# Side-chain requirements for a minibinder against a WGR domain-containing protein

The site on this WGR domain-containing protein from Micrococcaceae poses a mixed chemical problem. Hydrophobic side chains lie where strands meet a helix, among acidic and other polar groups, so a binder must cover nonpolar surface without leaving buried charges unpaired. All structures and outcomes here are computed rather than measured, and real binding may differ.

Target sequence: MSIIRMYHTADGASRPTHYREAWWEQETGEFILHHGPVGETGTTTVEQVADESEADSLLASLEQQNLADNYVDVDAVPHETFTVIIKFKGQAPTQVESTNAEKFSVAYSGLLGWRGLGTVDQWETATHEPAFLITVHTVHRNKAIKLAHEALKKTDFRSDRMQIERS

Starting binder, 88 residues: ERYTAADLREELRELKRALRRYIETGDEDAGREYRRRRERILEALRDQADEFPDDDLAELRGALKRALIAYLLYNLTGNKDVFDQYVA

Computed backbone of the complex, before any changes:
């Protein structure tokens, strides 16, 4: 599946400031354009396309426009990582705790993705403490960290269970 | 309903006129008219494609594509020159 995911870093900024994404959903015939400032949900445009040829032409034209506007592919942008740590009480997580870890990961992935911020890995349990580890890959670490508490509110975890490992 | 080739050419002319007004003035009613006319033409093509000469279909599809490119690029960038670049 061809997808455009490109970023621009404004003069003087140390991190990407704007994103532009585009893709086509073949099942529905919808062409989606999603763009805005990094960290904000931005603007989404959805238009029906006549066929794959039209979708491919749109993607090509948008990519050329993005390059002219000094956007670069996501793979050419520096990325940062950090880990969200969520403590559980026993030696192994309960089913309720594991369910909430999944809820956290889903909520956080959505918050980050729709703001052009990045992705999260599948959660895992730590080897040396009773905790869930969620590794985050982002173009802007501080903005991504700010959303971790919002994601936690979608779960039953208390806020004092969560810690951010920035190094 | 049922469209002739002349009907579709007229719809395309009106689609281009609405798109130009939308891009030049920001008139949201013109933007909605553009989308409504695009929807009508796509529906006719879906229902009646075998009723038109191949050259007419190719010309119509090409014009619809260039218009959609202009519409999306204007929404993305605010660049008012896209109508002249892609459609005119």
């Amino acid at each position: 599946m061809s997808i455009i995911r490109m970023y621009h870093t404004a003069d003087g900024a140390s991190r990407p400031t704007h994103y532009r994404e585009a893709w086509w959903e073949q099942e529905t015939g919808e062409f989606i354009l999603h763009h805005g400032p990094v960290g904000e949900t931005g603007t989404t445009t959805v238009e029906q396309v006549a066929d794959e040829s039209e979708a491919d032409s749109l993607l090509a034209s948008l990519e050329q426009q993005n390059l002219a506007d000094n956007y670069v592919d996501v793979d050419a942008v520096p990325h940062e990582t950090f880990t969200v740590i969520i403590k559980f009480k026993g030696q192994a997580p309960t089913q309720v705790e594991s369910t909430n870890a999944e809820k956290f990961s889903v909520a956080y992935s959505g918050l980050l993705g729709w703001r052009g911020l990045g992705t999260v890995d599948q959660w895992e349990t730590a080897t040396h403490e009773p905790a869930f580890l969620i590794t985050v890959h982002t173009v802007h670490r501080n903005k991504a960290i700010k959303l971790a508490h919002e994601a936690l509110k979608k779960t039953d975890f208390r806020s004092d269970r969560m810690q951010i490992e920035r190094s | 309903e049922r469209y002739t080739a002349a009907d579709l050419r007229e719809e395309l002319r009106e689609l281009k006129r609405a798109l130009r007004r939308y891009i030049e003035t920001g008139d949201e009613d013109a933007g909605r008219e553009y989308r409504r006319r695009r929807e009508r033409i796509l529906e006719a093509l879906r229902d009646q494609a075998d009723e038109f000469p191949d050259d007419d279909l190719a010309e119509l599809r090409g014009a619809l594509k260039r218009a959609l490119i202009a519409y999306l690029l204007y929404n993305l960038t605010g660049n008012k020159d896209v109508f002249d670049q892609y459609v005119a």

Initially, binder helix 3 lies across the target's strands and helix, while R35 and R38 on binder helix 2 form salt bridges with target E47 and E54, respectively. Every edit is made in the binder and judged against the current lead, beginning with this design.

## 1. L68I

L68I, in helix 3, gives a far poorer predicted binder and is dropped. Leucine rests against target E47 and L58, whereas the variant cannot be placed reliably on the target. Branching next to the backbone may fit badly here, but there are no new contacts to confirm this.

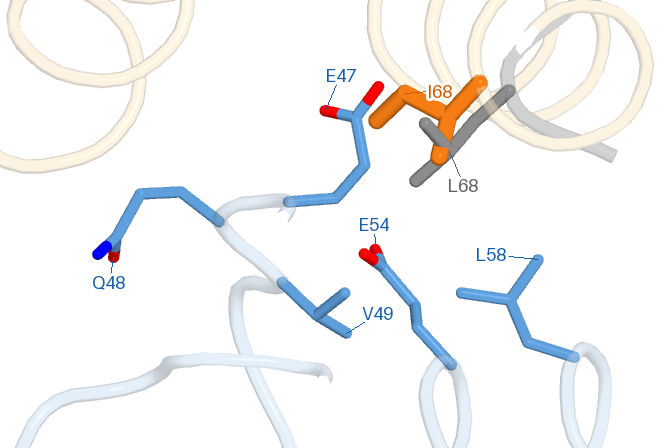
L68I near target E47, Q48, V49, E54 and L58, with the old side chain gray, the new one orange and target residues blue. In every panel, a dashed line is a polar contact in that particular model; a bond that most other predictions lack is treated as absent in the text.

## 2. K65H

With K65H, in helix 3, predicted affinity increases greatly, and the variant becomes the current lead. Lysine only leans on target E54. Histidine hydrogen bonds to target E54 and S57 and touches E54 and L58, although binder I69 loses contact with target L58. A compact ring that combines hydrogen bonding with packing probably suits this helix face better than a flexible chain.

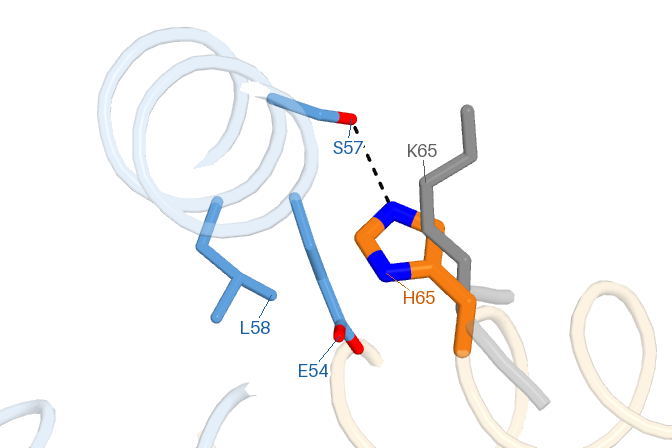
K65H beside target E54, S57 and L58.

## 3. L72V

L72V, in helix 3, leaves predicted affinity about the same and is not kept. Leucine reaches target F31, L33 and L58, and the shorter valine only L58. New packing by binder I69 and L73, against target L58 and L62 respectively, may offset the loss.

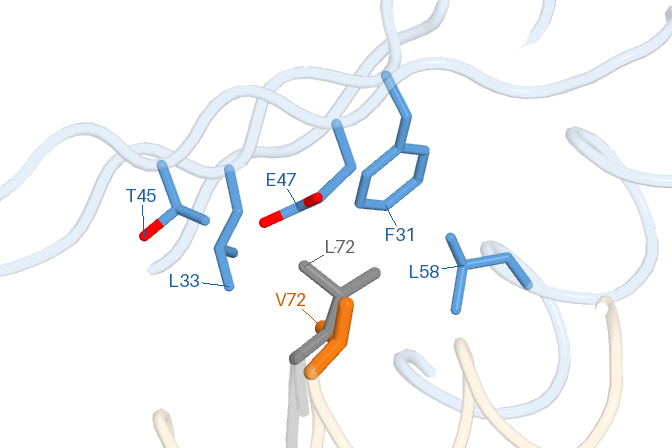
L72V with target F31, L33, T45, E47 and L58.

## 4. L72F

The L72F variant is a better predicted binder and takes over as the current lead. Phenylalanine retains leucine's contacts with target F31, L33 and L58 and extends to T45 and E47, while binder H65 stops touching target L58. The broad ring appears to fill the space between the target's strands and helix more completely.

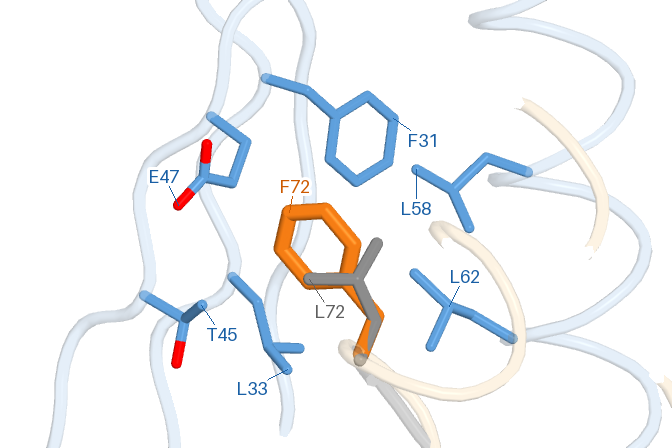
L72F among target F31, L33, T45, E47, L58 and L62.

## 5. R38H

Predicted affinity is higher with R38H, in helix 2, which joins K65H + L72F in the current lead. Both arginine and histidine hydrogen bond to the backbone of target Q48, so the differences lie elsewhere. Binder L42 now meets target Q48 and A50, and binder R46 bonds to the backbone of target V49. Meanwhile, binder H65 loses its bond to target E54, and binder L68 its contact with target L58. The shorter side chain may let helix 2 settle closer to the target.

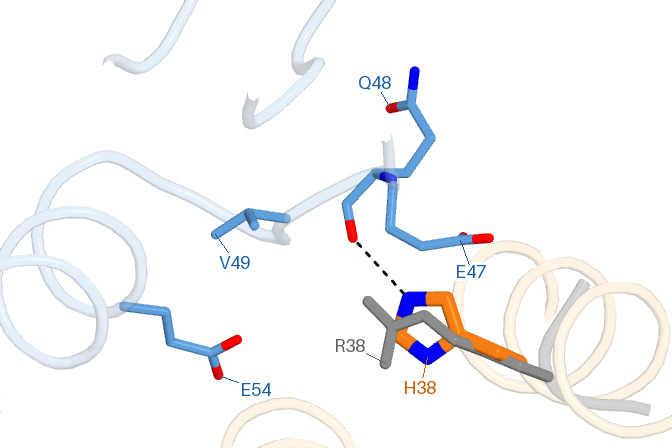
R38H near target E47, Q48, V49 and E54.

## 6. F72Y

F72Y makes little difference to predicted affinity, so phenylalanine stays. Tyrosine preserves the ring's packing and adds hydrogen bonds to the target backbone at F31 and E47. These may only repay the cost of removing the hydroxyl from water.

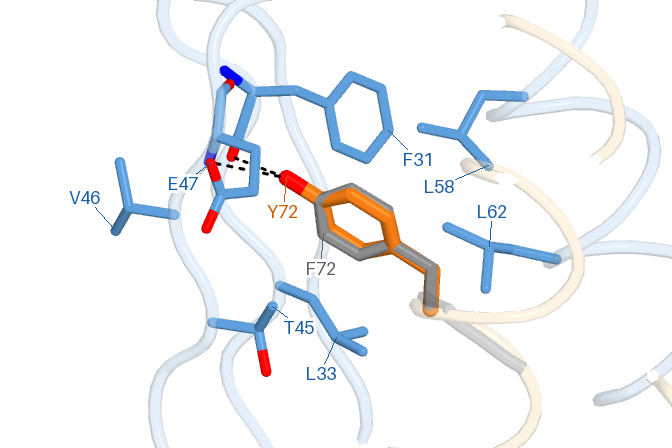
F72Y among target F31, L33, T45, E47 and L58.

## 7. L76R

Predicted affinity decreases sharply with L76R, in helix 3, and the edit is discarded. Leucine sits against target R20, L33 and H35, but no dependable binding arrangement emerges with arginine. A long cationic side chain plausibly disrupts this packing and is repelled by target R20.

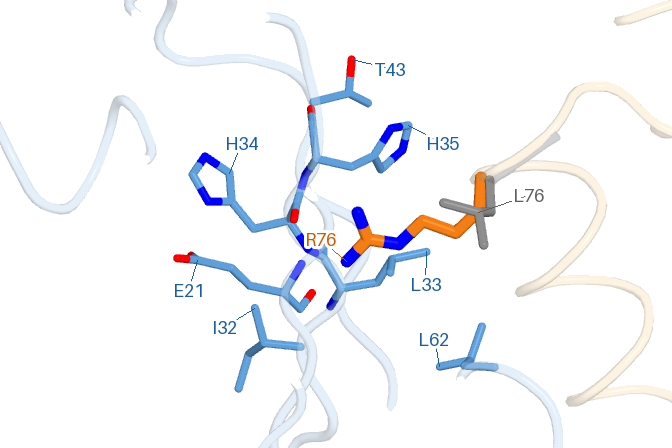
L76R laid onto the earlier design's pose, near target E21, L33, H35 and T43.

## 8. L68M

L68M yields a poorer predicted binder and is not carried forward. Leucine touches only target E47 in the current lead, while methionine also reaches V49 and L58. However, binder R35 loses its salt bridge to target E47, and binder H38 and R46 lose their bonds to the target backbone, with H38 turning to target E47 instead. The extra reach seems to come at the expense of helix 2.

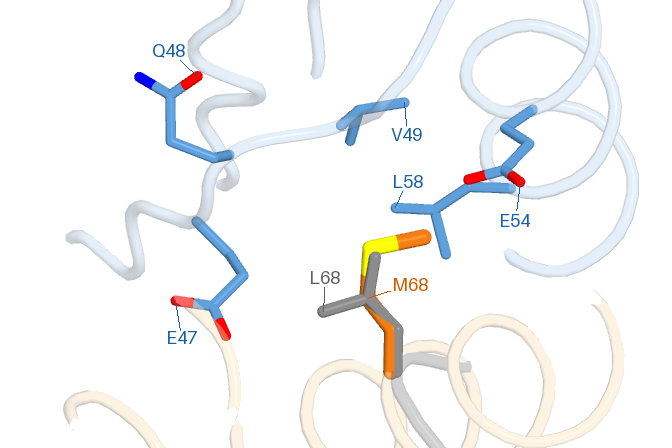
L68M beside target E47, Q48, V49, E54 and L58.

## 9. H65E

Predicted affinity is lower with H65E, so histidine is retained. Glutamate keeps the hydrogen bond to target S57 but gives up the ring's packing and puts a negative charge near target E54. Binder H38, R61 and N75 also lose their polar links to target Q48, D51 and T45, respectively. Charge repulsion is a likely contributor.

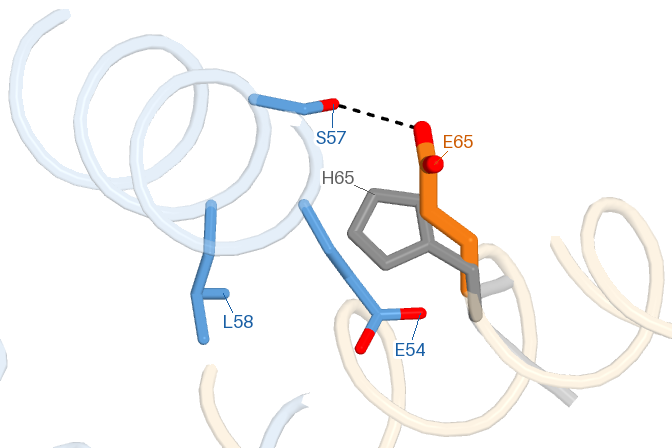
H65E with target E54, S57 and L58.

## 10. N75Q

The N75Q variant, edited in helix 3, is a comparable predicted binder and is not adopted. Either amide hydrogen bonds to target T45. Glutamine also packs against it, and binder R46 gains a bond to target Q48, but neither addition brings an evident benefit.

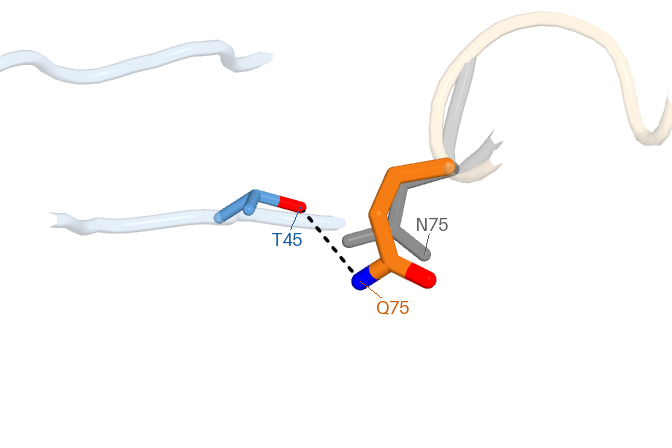
N75Q next to target T45.

## 11. F72E

With F72E, predicted affinity is far lower, and the current lead stands. Phenylalanine spans target F31, L33, T45, E47 and L58, whereas the variant has no well-defined position on the target. Burying a carboxylate among hydrophobic residues and beside target E47 is probably very costly.

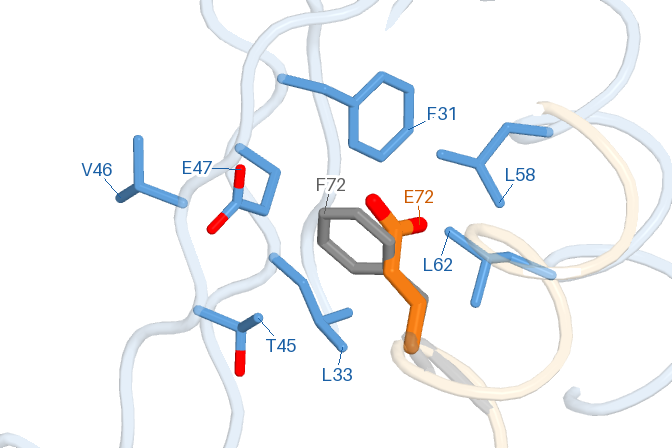
F72E laid onto the earlier design's pose, among target F31, L33, T45, E47 and L58.

## 12. F72T

F72T produces a much poorer predicted binder and is set aside. Of the ring's partners, threonine keeps only target L58. Binder H38 and R46 lose their bonds to the target backbone and binder Y71 leaves target T45, although binder L73 gains target L62. Similarly sized valine matches leucine in an earlier background, so threonine's polarity may compound the loss of the ring.

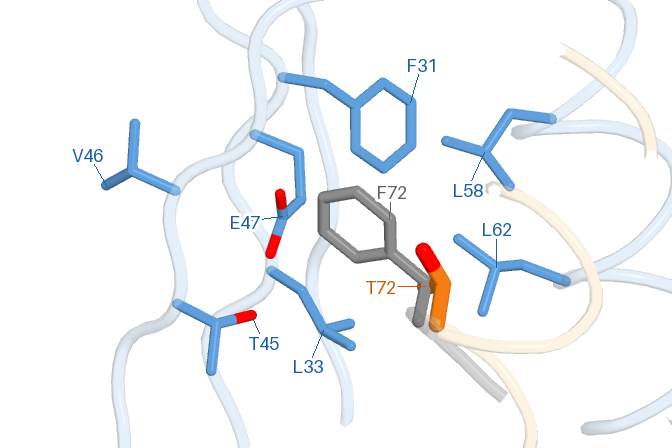
F72T with target F31, L33, T45, E47, L58 and L62.

## 13. R35L

Predicted affinity decreases with R35L, in helix 2, and arginine stays. Arginine forms a salt bridge with target E47, lies against it and hydrogen bonds to the backbone of target V46. Leucine retains only the packing, and binder E39 now brings its like charge close to target E47. That carboxylate appears to need a polar partner.

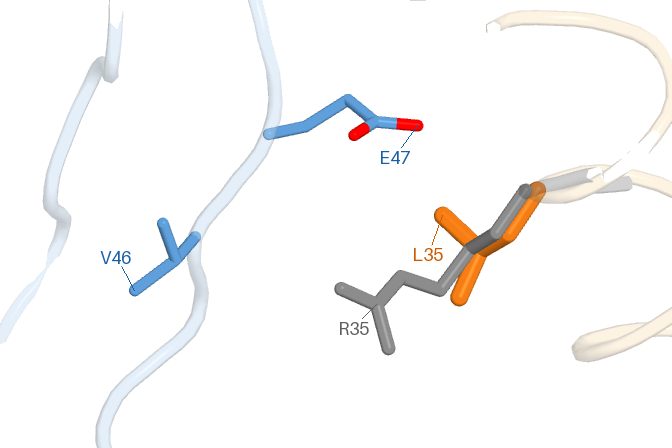
R35L beside target V46 and E47.

## 14. I69E

After I69E, in helix 3, predicted affinity is essentially unchanged, and the edit is not kept. Like isoleucine, glutamate touches target L58, and it adds a hydrogen bond to target S61. Binder L68 also regains target L58, while binder R46, R61 and N75 lose polar contacts. The gains and losses may cancel.

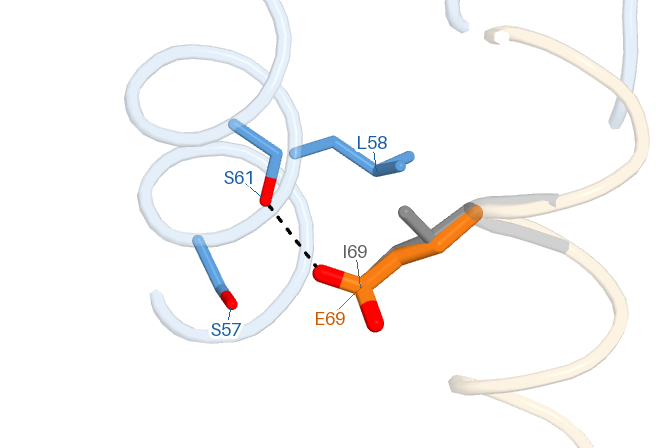
I69E near target S57, L58 and S61.

## 15. F72G

The F72G variant is a far poorer predicted binder and is dropped. Glycine removes the side chain that covers target F31, L33 and L58, and the modelled complex becomes uncertain. An unfilled hydrophobic patch and a more flexible helix 3 could both contribute.

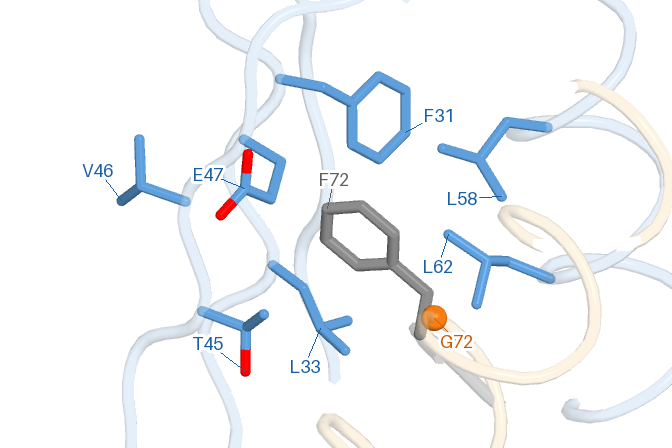
F72G laid onto the earlier design's pose, with target F31, L33, T45, E47 and L58.

## 16. R35H

Predicted affinity holds roughly steady with R35H, leaving the current lead in place. Histidine replaces arginine's salt bridge and backbone bond with a hydrogen bond to target E47, against which it still packs. Binder E39 again approaches target E47, binder L68 gains target L58, and binder I69 and N75 lose contacts. The contrast with leucine suggests that hydrogen bonding can suffice here without a full positive charge.

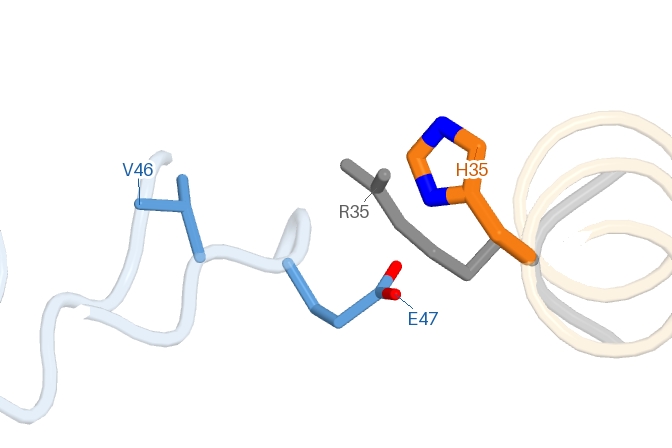
R35H beside target V46 and E47.

## 17. A58R

A58R, in helix 3, has no appreciable effect on predicted affinity and is not retained. Neither side chain makes lasting contact with the target, which probably explains the indifference. Binder R46 loses its bond to the backbone of target V49 without apparent cost.

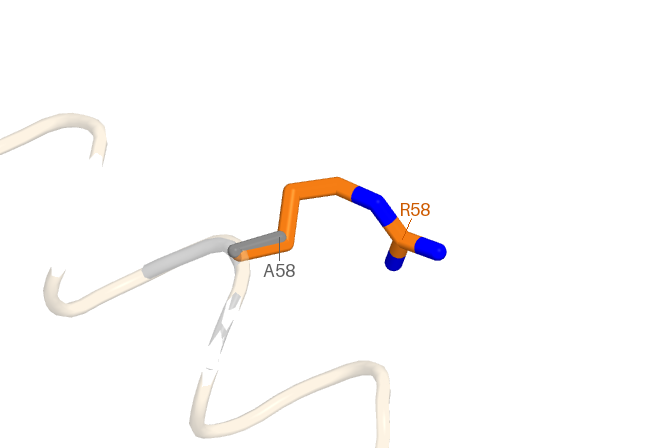
A58R, with no target residue close enough to be drawn.

## The final design and what the target favors

The best design overall carries R38H + K65H + L72F. It is a far better predicted binder than the starting design, and its interface is modelled with confidence.

Final sequence: ERYTAADLREELRELKRALRRYIETGDEDAGREYRRRHERILEALRDQADEFPDDDLAELRGALHRALIAYFLYNLTGNKDVFDQYVA

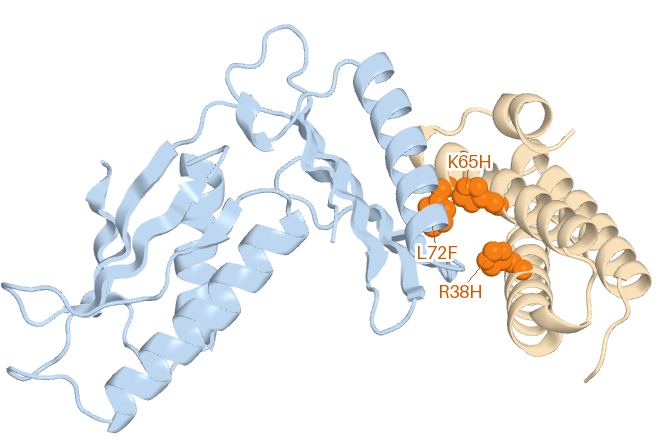
The final complex, with the target pale blue, the binder pale orange and the side chains of R38H + K65H + L72F as orange spheres.

The predictions favor a hydrophobic center on binder helix 3. Position 72 does best with an aromatic ring, phenylalanine or tyrosine, over target F31, L33 and L58. Leucine is preferred to isoleucine or methionine at binder position 68, and to arginine at 76.

Around this center, they favor polar partners: histidine at binder position 65 against target E54 and S57, histidine at binder position 38 by the backbone of target Q48, and a hydrogen bond donor, arginine or histidine, at binder position 35 facing target E47. Binder positions 58, 69 and 75 tolerate the edits tried.

The predictions argue against glycine, small polar or acidic residues at binder position 72, and against placing like charges near target E54 or R20. Added contacts alone are an unreliable guide, especially when they cost helix 2 its polar links to the target.